Side-chain swaps in an antibody Fv against a phage head-tail adapter protein

A surface that mixes nonpolar groups with charges poses a chemical problem: covering it releases water from the former, which is favorable, but also strips water from the latter, which is costly. The site considered here, on a phage head-tail adapter protein, is such a surface, with aromatic and aliphatic side chains lying among carboxylates, amides and histidines.

Target sequence: MDQIFEILKYDKTTVKNDLGQYVASYIPNGSFKGWLDMLGGNETIDQKAITANSTHVIVSPDINAQVTIADHVTYNGQVYEVTFVDNPVNINHHLEIYLKKVV

Starting Fv: VH: QVQLVQSGAEVKKPGSSVKVSCKASGYIFRIGETSWVRQAPGQGLEYLGYIVPFIGNSNYNEKFKGRVTITADKSTSTAYMELSSLRSEDTAVYYCAREVPLSSTYDYDEVWGQGTMVTVSS VL: DVVMTQSPLSLPVTLGQPASISCRSSQSLLYSDGINALNWFQQRPGQSPRRLIYKASDRLSGVPDRFSGSGSGTDFTLKISRVEAEDVGVYYCMQSIQSQETFGQGTKLEIK

The two are predicted to dock like this:
């Protein structure tokens, strides 16, 4: 059964704080399907700096998903920050979207 | 280190089926994919298809007209390729290949099995 | 089907000299701006194949930098800047542009 993830696109050009400085905001930007899993122990994935800071991964057959580093994705009320997006060496078979749990 | 160990050589009659296994050892890649490629004696490479075991997605080369099935067993870290309705032209070495996670410890992105010779003769 | 045509099919090379292998596809392999779905594989005598290059020019980890890929659209080249004895084998290009993956016929590289 496919899980559906909502994309919240990172934006720092729209919302300002009380001092007039632009701040980060997360704007809805569609969805994509995939499977979420927790990342294993350090000996499995932890040797790459981006994946070492990640807690989860989504494996997605949706190769056109409009998700990039720094975006958030949400699933079942949980928010994740995108840490890395990989289209592996067998181009366009699937995406690997690495995440850090936020909230 | 990661290794892919394939099942042993097989001799089959036309019209039968063969199922080749490809077991990952030393490291388990539940989020990566396994691809299958074959090579007839003295010939070039031919792509068969792939599976992403974590999500169960697979895709097959349409040239085989539904004769190929690629499956995986996540609990044993083993992928399988089954070819049915065998013909003499299916005589080939069958290879599996698997994605390796990017890591400074493992200086490569992909690992190949040793190959499995399947001979189809009447 | 996308047909991949390699040239030459046999390539004798003097040790230490450069080598160049051409691959032409029957259709464009450009699937997004700047990304070409072309791969290069090496098969040494008696060994399993090994991917060297993906996305036309990106080397896999552990592939020596004397191997380089170039090209776009329908015309691609694999270059070896200085051929070593371990480079003997057959080289294949492969397309993966949203269609069924297909290989070229192979180029056998031999030391003279």
């Amino acid at each position: 059964m496919d899980q559906i993830f909502e994309i919240l696109k990172y934006d720092k050009t729209t919302v300002k704080n009380d001092l007039g400085q632009y701040v980060a905001s997360y704007i809805p930007n569609g969805s994509f399907k995939g499977w979420l899993d927790m990342l294993g122990g350090n000996e499995t994935i932890d040797q790459k700096a981006i994946t070492a800071n990640s807690t989860h991964v989504i494996v997605s057959p949706d190769i056109n998903a409009q998700v990039t580093i720094a975006d958030h994705v949400t699933y079942n009320g949980q928010v994740y920050e995108v840490t890395f997006v990989d289209n592996p060496v067998n181009i366009n078979h699937h995406l690997e979207i690495y995440l850090k749990k936020v909230v | 280190q990661v290794q892919l160990v394939q099942s042993g050589a097989e001799v089959k009659k036309p019209g039968s089926s063969v199922k080749v296994s490809c077991k990952a050892s030393g490291y388990i890649f539940r989020i990566g994919e396994t691809s299958w490629v074959r090579q007839a004696p003295g010939q070039g490479l031919e792509y068969l298809g792939y599976i992403v075991p974590f999500i169960g997605n697979s895709n097959y080369n349409e040239k085989f007209k539904g004769r190929v099935t690629i499956t995986a067993d996540k609990s044993t870290s083993t992928a399988y390729m089954e070819l049915s309705s065998l013909r003499s032209e299916d005589t080939a070495v069958y290879y599996c290949a698997r994605e390796v996670p990017l890591s400074s410890t493992y200086d490569y992105d992909e690992v190949w099995g040793q190959g499995t010779m399947v001979t189809v003769s009447s | 089907d996308v047909v991949m045509t390699q040239s030459p099919l046999s390539l004798p090379v003097t040790l230490g000299q450069p080598a160049s292998i051409s691959c032409r596809s029957s259709q464009s392999l450009l699937y997004s701006d700047g990304i070409n779905a072309l791969n290069w594989f090496q098969q040494r005598p008696g060994q399993s194949p090994r991917r060297l290059i993906y996305k036309a020019s990106d080397r896999l980890s552990g592939v020596p930098d004397r191997f380089s890929g170039s090209g776009s659209g329908t015309d691609f080249t694999l270059k070896i800047s200085r051929v070593e004895a371990e480079d003997v084998g057959v080289y294949y290009c492969m397309q993966s542009i949203q269609s069924q993956e297909t290989f070229g016929q192979g180029t056998k590289l031999e030391i003279k």

All structures and binding outcomes described here come from computational prediction, and none has been measured. Binder residues are marked HC (heavy chain) or LC (light chain), and unmarked residues belong to the target. Numbering runs sequentially along each chain. Each mutant is made from, and compared with, the best design so far, called the reference.

In the starting model, HC Phe54 and HC Ile55 cover Trp35 and Val59, while HC Arg30 forms a salt bridge with Asp37. Both chains meet the target loop running from Pro88 to His94.

The first mutant, HC p.Tyr27Lys/p.Arg30Pro/p.Tyr50Arg, is predicted to be deleterious. In the reference, HC Tyr27 grazes Glu43, HC Arg30 pairs with Asp37 and hydrogen-bonds to the Met38 backbone, and HC Tyr50 rests against His93. The mutant cannot be placed reliably on the target. Proline can replace neither of arginine's polar interactions, but with three simultaneous swaps the loss cannot be assigned to any one.

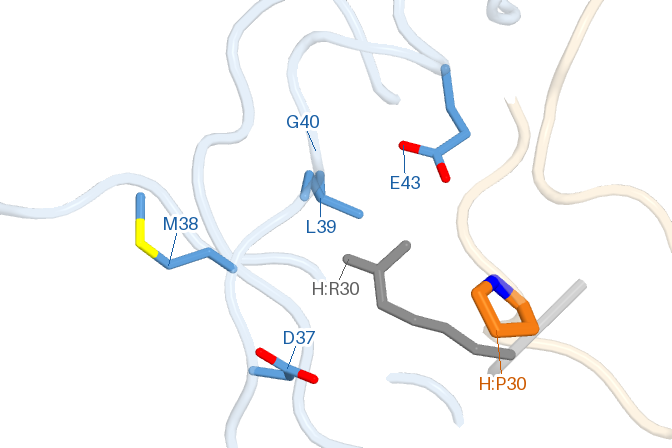
HC p.Arg30Pro near Asp37, Met38 and Glu43, with the old side chain in gray, the new one in orange and target residues in blue. Each close-up shows one of several predicted models, with close polar atoms joined by dashes; the description keeps to bonds found in a majority of the models.

HC p.Tyr50Ile is predicted to destabilize the complex. The swap removes the CDR-H2 ring that lies against His93, and no dependable binding geometry emerges. Isoleucine is nonpolar but short and branched, so hydrophobicity alone appears to be a poor substitute for a flat aromatic surface.

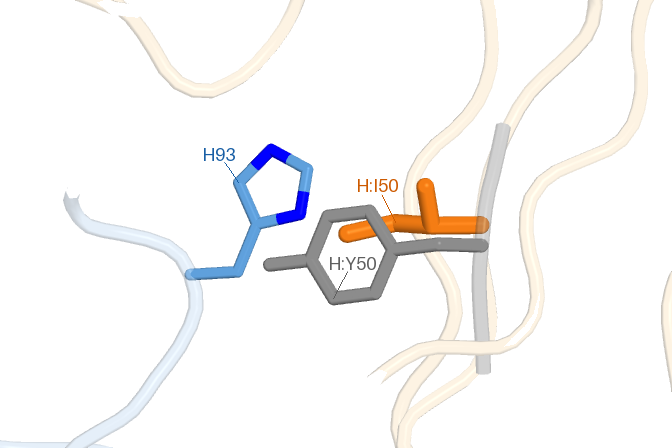
HC p.Tyr50Ile beside His93, with the mutant laid onto the pose of the reference.

For LC p.Glu101Arg, the predicted effect is deleterious. The CDR-L3 glutamate hydrogen-bonds to His93, whereas the mutant has no well-defined placement. A carboxylate can accept a hydrogen bond from an imidazole NH; arginine, a longer and positively charged donor, probably cannot fill that role.

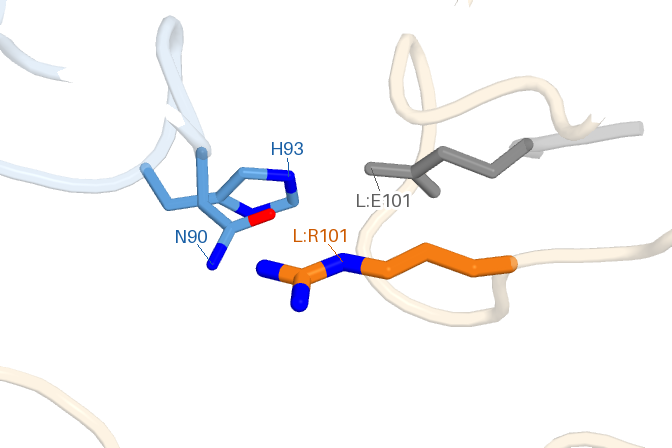
LC p.Glu101Arg with Asn90 and His93.

LC p.Ser32Asn is predicted to be neutral. Neither side chain makes a lasting target contact from this CDR-L1 position, so exchanging one small polar group for another plausibly matters little. Elsewhere, HC Ile31 loses its contact with Val57 at no evident cost. The starting design remains the reference.

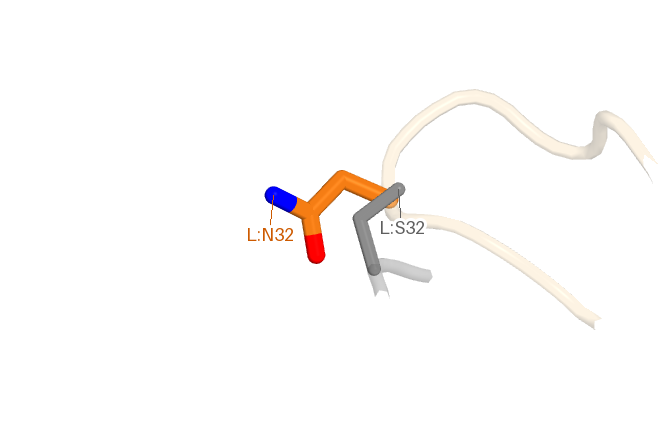
LC p.Ser32Asn, with no target residue near enough to be drawn.

On its own, HC p.Tyr50Arg is predicted to be deleterious. The tyrosine contact with His93 is gone, and the model finds no convincing arrangement in its place. Arginine has a planar end group, but its charge and flexibility may suit the histidine poorly. This swap could account for the first mutant's result, although its companions there need not be harmless.

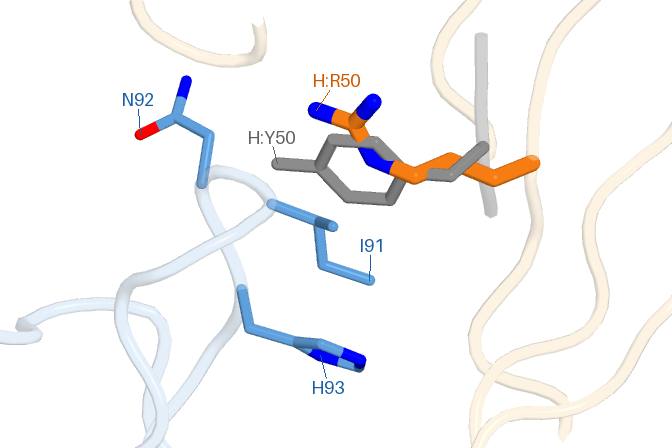
HC p.Tyr50Arg near Ile91, Asn92 and His93.

The CDR-H2 mutant HC p.Tyr50Arg/p.Phe54Arg/p.Ile55Leu is predicted to destabilize the complex. In the reference, HC Phe54 lies over Trp35, Asp37 and Val59, and HC Ile55 over Trp35, Val59 and Pro61; the mutant's contacts cannot be established. A charge may be unwelcome on this largely nonpolar patch, but HC p.Tyr50Arg is already unfavorable alone, so the other swaps cannot be judged.

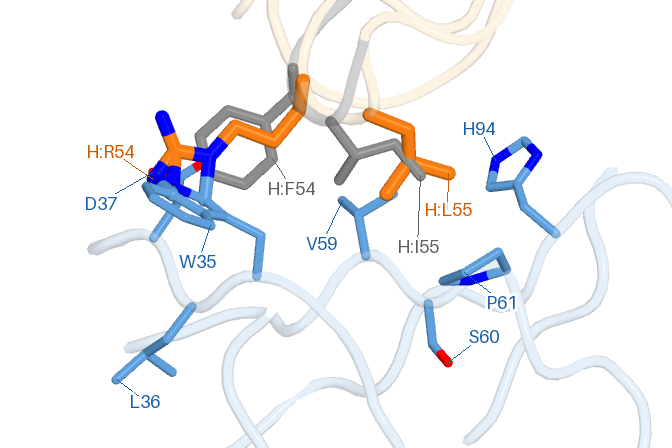
HC p.Phe54Arg/p.Ile55Leu among Trp35, Asp37, Val59, Pro61 and His94.

HC p.Tyr50Gln is predicted to be deleterious. With the ring against His93 removed, the binding mode again becomes uncertain. Glutamine is uncharged and can form hydrogen bonds, yet it fares poorly like isoleucine and arginine. The simplest inference from all three is that tyrosine's aromatic shape matters.

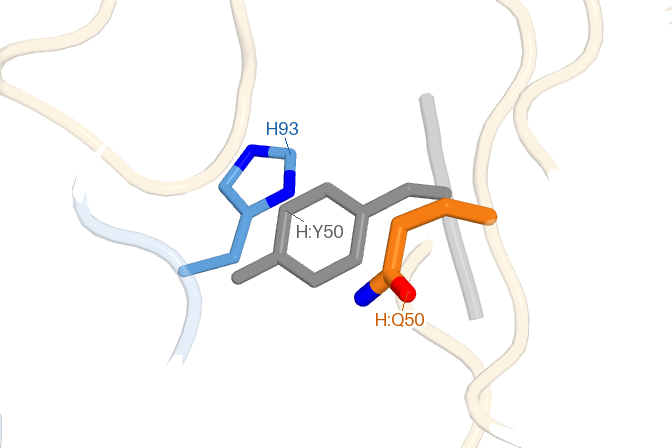
HC p.Tyr50Gln next to His93.

The prediction for HC p.Ser35Leu is neutral. The CDR-H1 serine only brushes Asn90, and leucine finds no persistent partner, although LC Glu101 now also packs against His93. Added nonpolar bulk seems to offer little when it covers no target surface, and the swap is not kept.

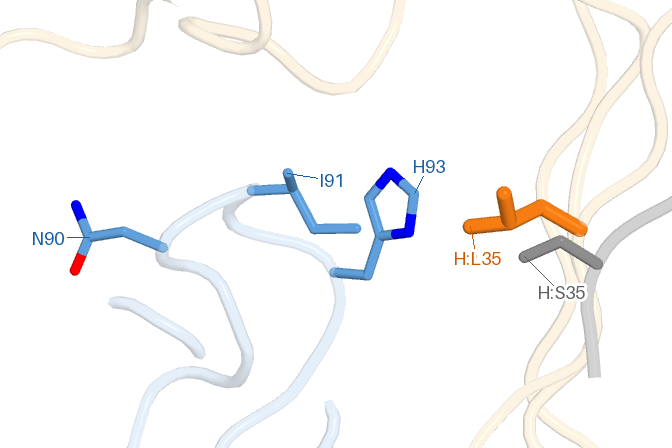
HC p.Ser35Leu with Asn90, Ile91 and His93.

HC p.Glu99Asp is predicted to leave the stability of the complex about unchanged. The CDR-H3 glutamate sits against Pro88, close to the like charges of Asp86 and Glu96. The shorter aspartate withdraws from those acids but keeps only a glancing contact with Pro88. Reduced repulsion and reduced packing may cancel, and glutamate stays.

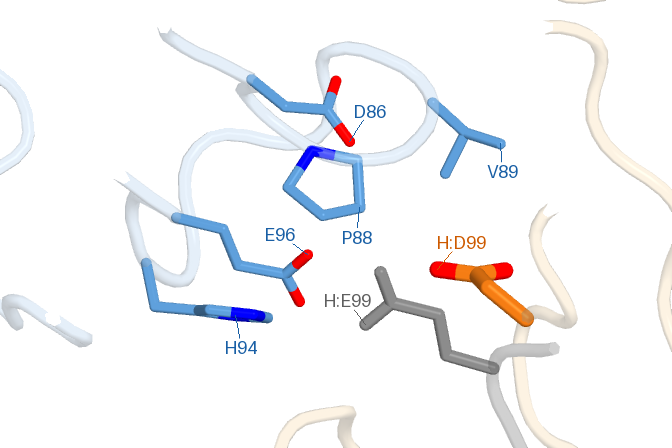
HC p.Glu99Asp near Asp86, Pro88 and Glu96.

The framework swap LC p.Tyr54Val is predicted to be neutral. Valine meets Val89 as tyrosine does, and HC Thr105 picks up a contact with Ile50. A small aliphatic group apparently suffices opposite Val89, so not every interface tyrosine needs its ring. The reference is unchanged.

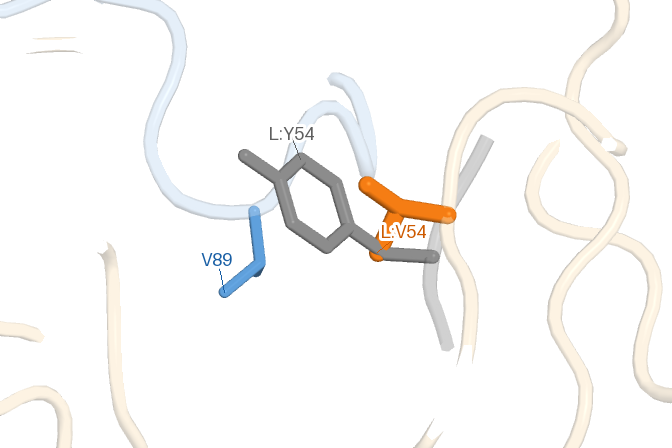
LC p.Tyr54Val beside Val89.

HC p.Asn57Leu is predicted to stabilize the complex. The CDR-H2 asparagine scarcely reaches Pro61, whereas leucine packs against it; HC Ile31 meanwhile loses Val57. A proline ring offers an amide no hydrogen-bonding partner, so a hydrocarbon of similar size is probably the better match. This mutant becomes the reference.

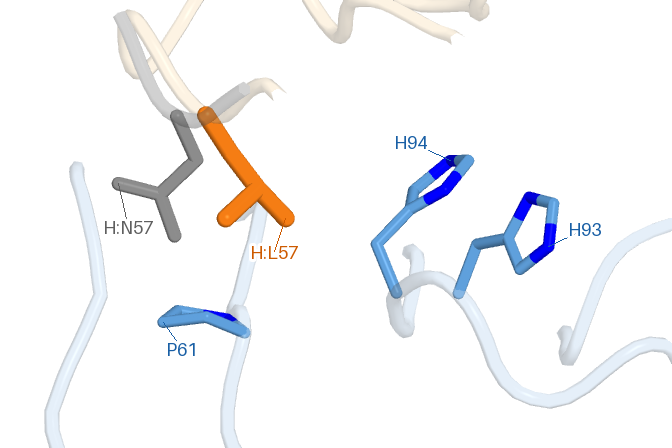
HC p.Asn57Leu with Pro61, His93 and His94.

Against this reference, HC p.Thr105Lys is predicted to be neutral. The CDR-H3 threonine has no consistent target contact, while lysine lies along Ile50 and Phe84. The cost of ordering a flexible, charged side chain may offset the new packing, and the swap is set aside.

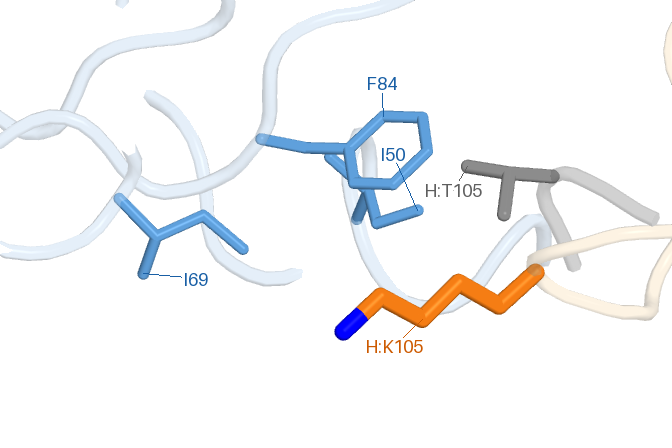
HC p.Thr105Lys near Ile50, Ile69 and Phe84, with the earlier binder laid onto the new pose.

HC p.Tyr50Gln, now in the presence of HC Leu57, is predicted to be strongly deleterious. Removing the ring from His93 once more leaves no trustworthy model of the complex. The improved packing at Pro61 evidently cannot compensate.

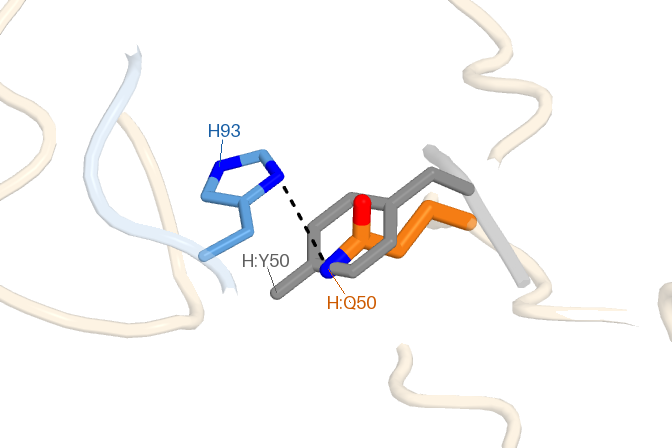
HC p.Tyr50Gln and the target's His93.

A neutral effect is predicted for HC p.Thr105Leu. Like lysine, leucine reaches Ile50 and Phe84, which threonine does not hold in the reference. Because charged and nonpolar side chains give the same result, lysine's charge is unlikely to be the whole explanation. The contacts do not reveal why this packing brings no gain, and threonine is retained.

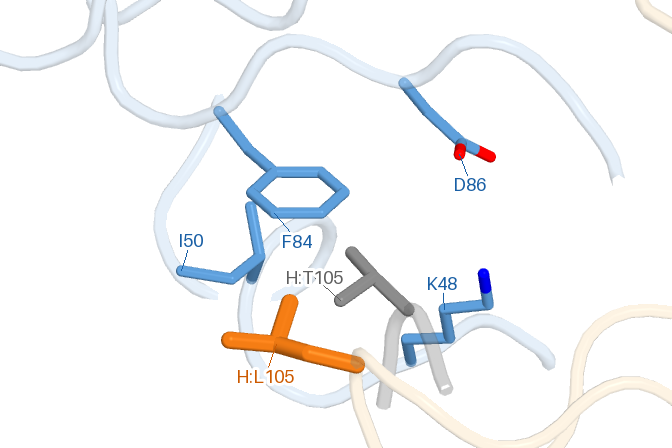
HC p.Thr105Leu among Lys48, Ile50, Phe84 and Asp86.

HC p.Pro101Arg is predicted to be beneficial. The CDR-H3 proline merely skims Gln47. Arginine packs against Ile50, Phe84 and Asp86 and forms salt bridges with Asp86 and Glu96. Since reaching Ile50 and Phe84 from HC position 105 brings no benefit, charge pairing is the likelier source of the gain, although removing proline may also let the loop adjust. The swap joins HC Leu57 in the reference.

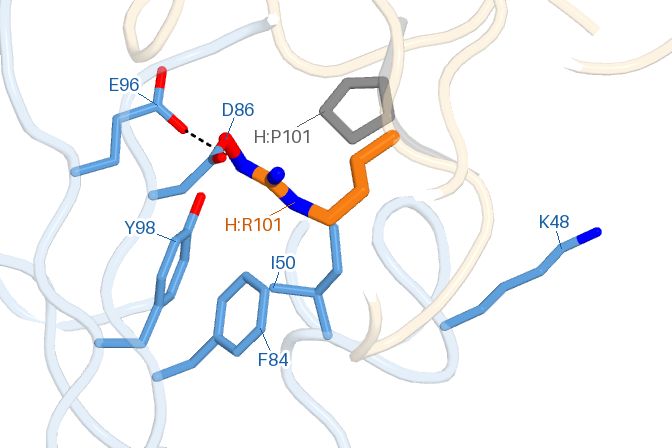
HC p.Pro101Arg with Ile50, Phe84, Asp86 and Glu96.

Combining HC p.Ile31Asn with LC p.Tyr31Arg/p.Glu101Tyr is predicted to destabilize the complex greatly. In the current reference, HC Ile31 lies against Glu96, LC Tyr31 hydrogen-bonds to Asn64, and LC Glu101 hydrogen-bonds to His93. The mutant cannot be positioned with confidence. The result agrees with the earlier replacement of LC Glu101, but any of the three swaps could contribute, and none is kept.

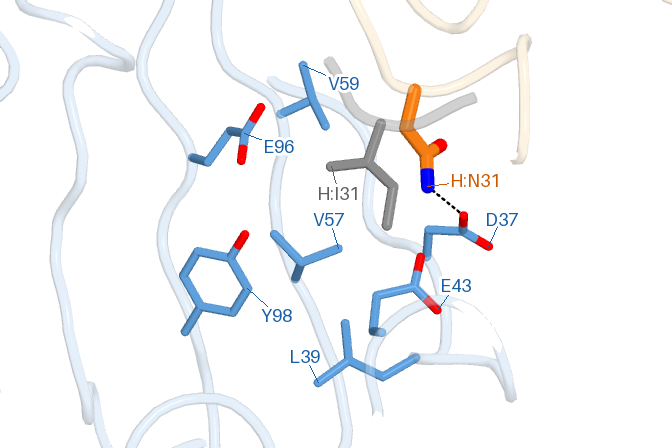
HC p.Ile31Asn near Val57, Val59, Glu96 and Tyr98.

HC p.Glu33Asp/p.Phe54Leu/p.Tyr106Asp is predicted to stabilize the complex. HC Glu33 packs against and hydrogen-bonds to both His93 and His94; the shorter aspartate keeps the bond to His93 and the packing with His94. HC Leu54 covers Trp35, Asp37 and Val59 as phenylalanine does. HC Tyr106 touches Phe84 and Asp86 and bonds to the Val85 backbone, whereas its replacement has no regular partner.

Elsewhere, HC Tyr27 gains packing with Gln47, and the backbones of HC Ile28 and HC Ile31 gain hydrogen bonds to Gln47 and His94, respectively. HC Ile28 leaves Glu43, and HC Arg101 loses its salt bridge to Glu96. The swapped residues themselves lose contacts overall, so the benefit may come from a better seating of CDR-H1, though no single swap can be credited. All three are carried forward.

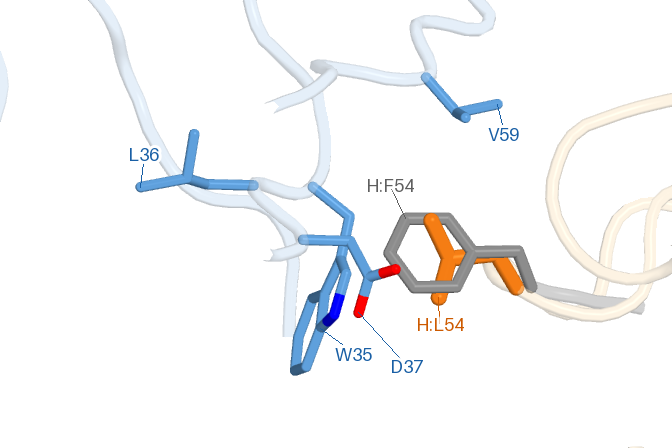
HC p.Phe54Leu with Trp35, Leu36, Asp37 and Val59.

LC p.Ser99Lys is predicted to be neutral. The CDR-L3 serine makes no sustained contact, and lysine only just reaches Asn92. Its charge presumably remains in water, and the reference stands.

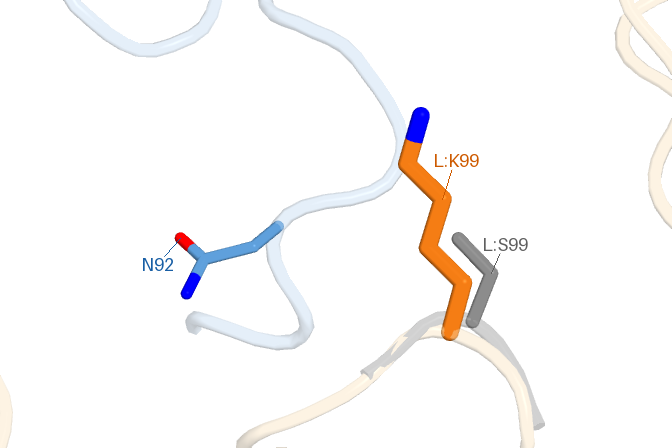
LC p.Ser99Lys beside Asn92.

The best design overall carries HC p.Glu33Asp/p.Phe54Leu/p.Asn57Leu/p.Pro101Arg/p.Tyr106Asp with an unchanged LC. It is predicted to be far better than the start, although its modelled interface is only moderately certain.

Final Fv: VH: QVQLVQSGAEVKKPGSSVKVSCKASGYIFRIGDTSWVRQAPGQGLEYLGYIVPLIGLSNYNEKFKGRVTITADKSTSTAYMELSSLRSEDTAVYYCAREVRLSSTDDYDEVWGQGTMVTVSS VL: DVVMTQSPLSLPVTLGQPASISCRSSQSLLYSDGINALNWFQQRPGQSPRRLIYKASDRLSGVPDRFSGSGSGTDFTLKISRVEAEDVGVYYCMQSIQSQETFGQGTKLEIK

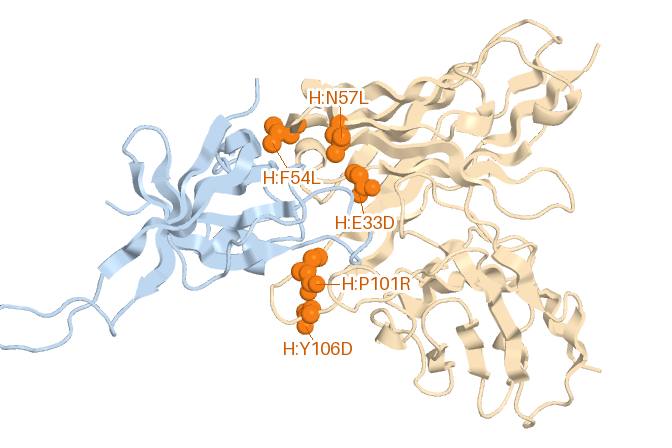
The whole final complex, with the target in pale blue, the binder in pale orange and the side chains that differ from the start as orange spheres.

The predictions favor a binder that meets His93 with an aromatic ring, HC Tyr50, and with carboxylates, LC Glu101 and an acid at HC position 33. They favor arginine at HC position 101, opposite Asp86, and leucine over asparagine at HC position 57, although the leucine's contact with Pro61 does not persist in the final model. That model also covers the patch formed by Trp35, Val59, Pro61 and Tyr98 with the aliphatic HC Ile31, HC Leu54 and HC Ile55, and pairs HC Arg30 with Asp37 and Glu43. These roles are less certain because no mutant isolates them.

The predictions argue against replacing HC Tyr50 with aliphatic, amide or basic side chains, and against reversing the charge of LC Glu101. They give little reason to add bulk at HC positions 35 and 105 or LC positions 32 and 99. On this target, they favor side chains that match the chemistry opposite them over those that simply touch more surface.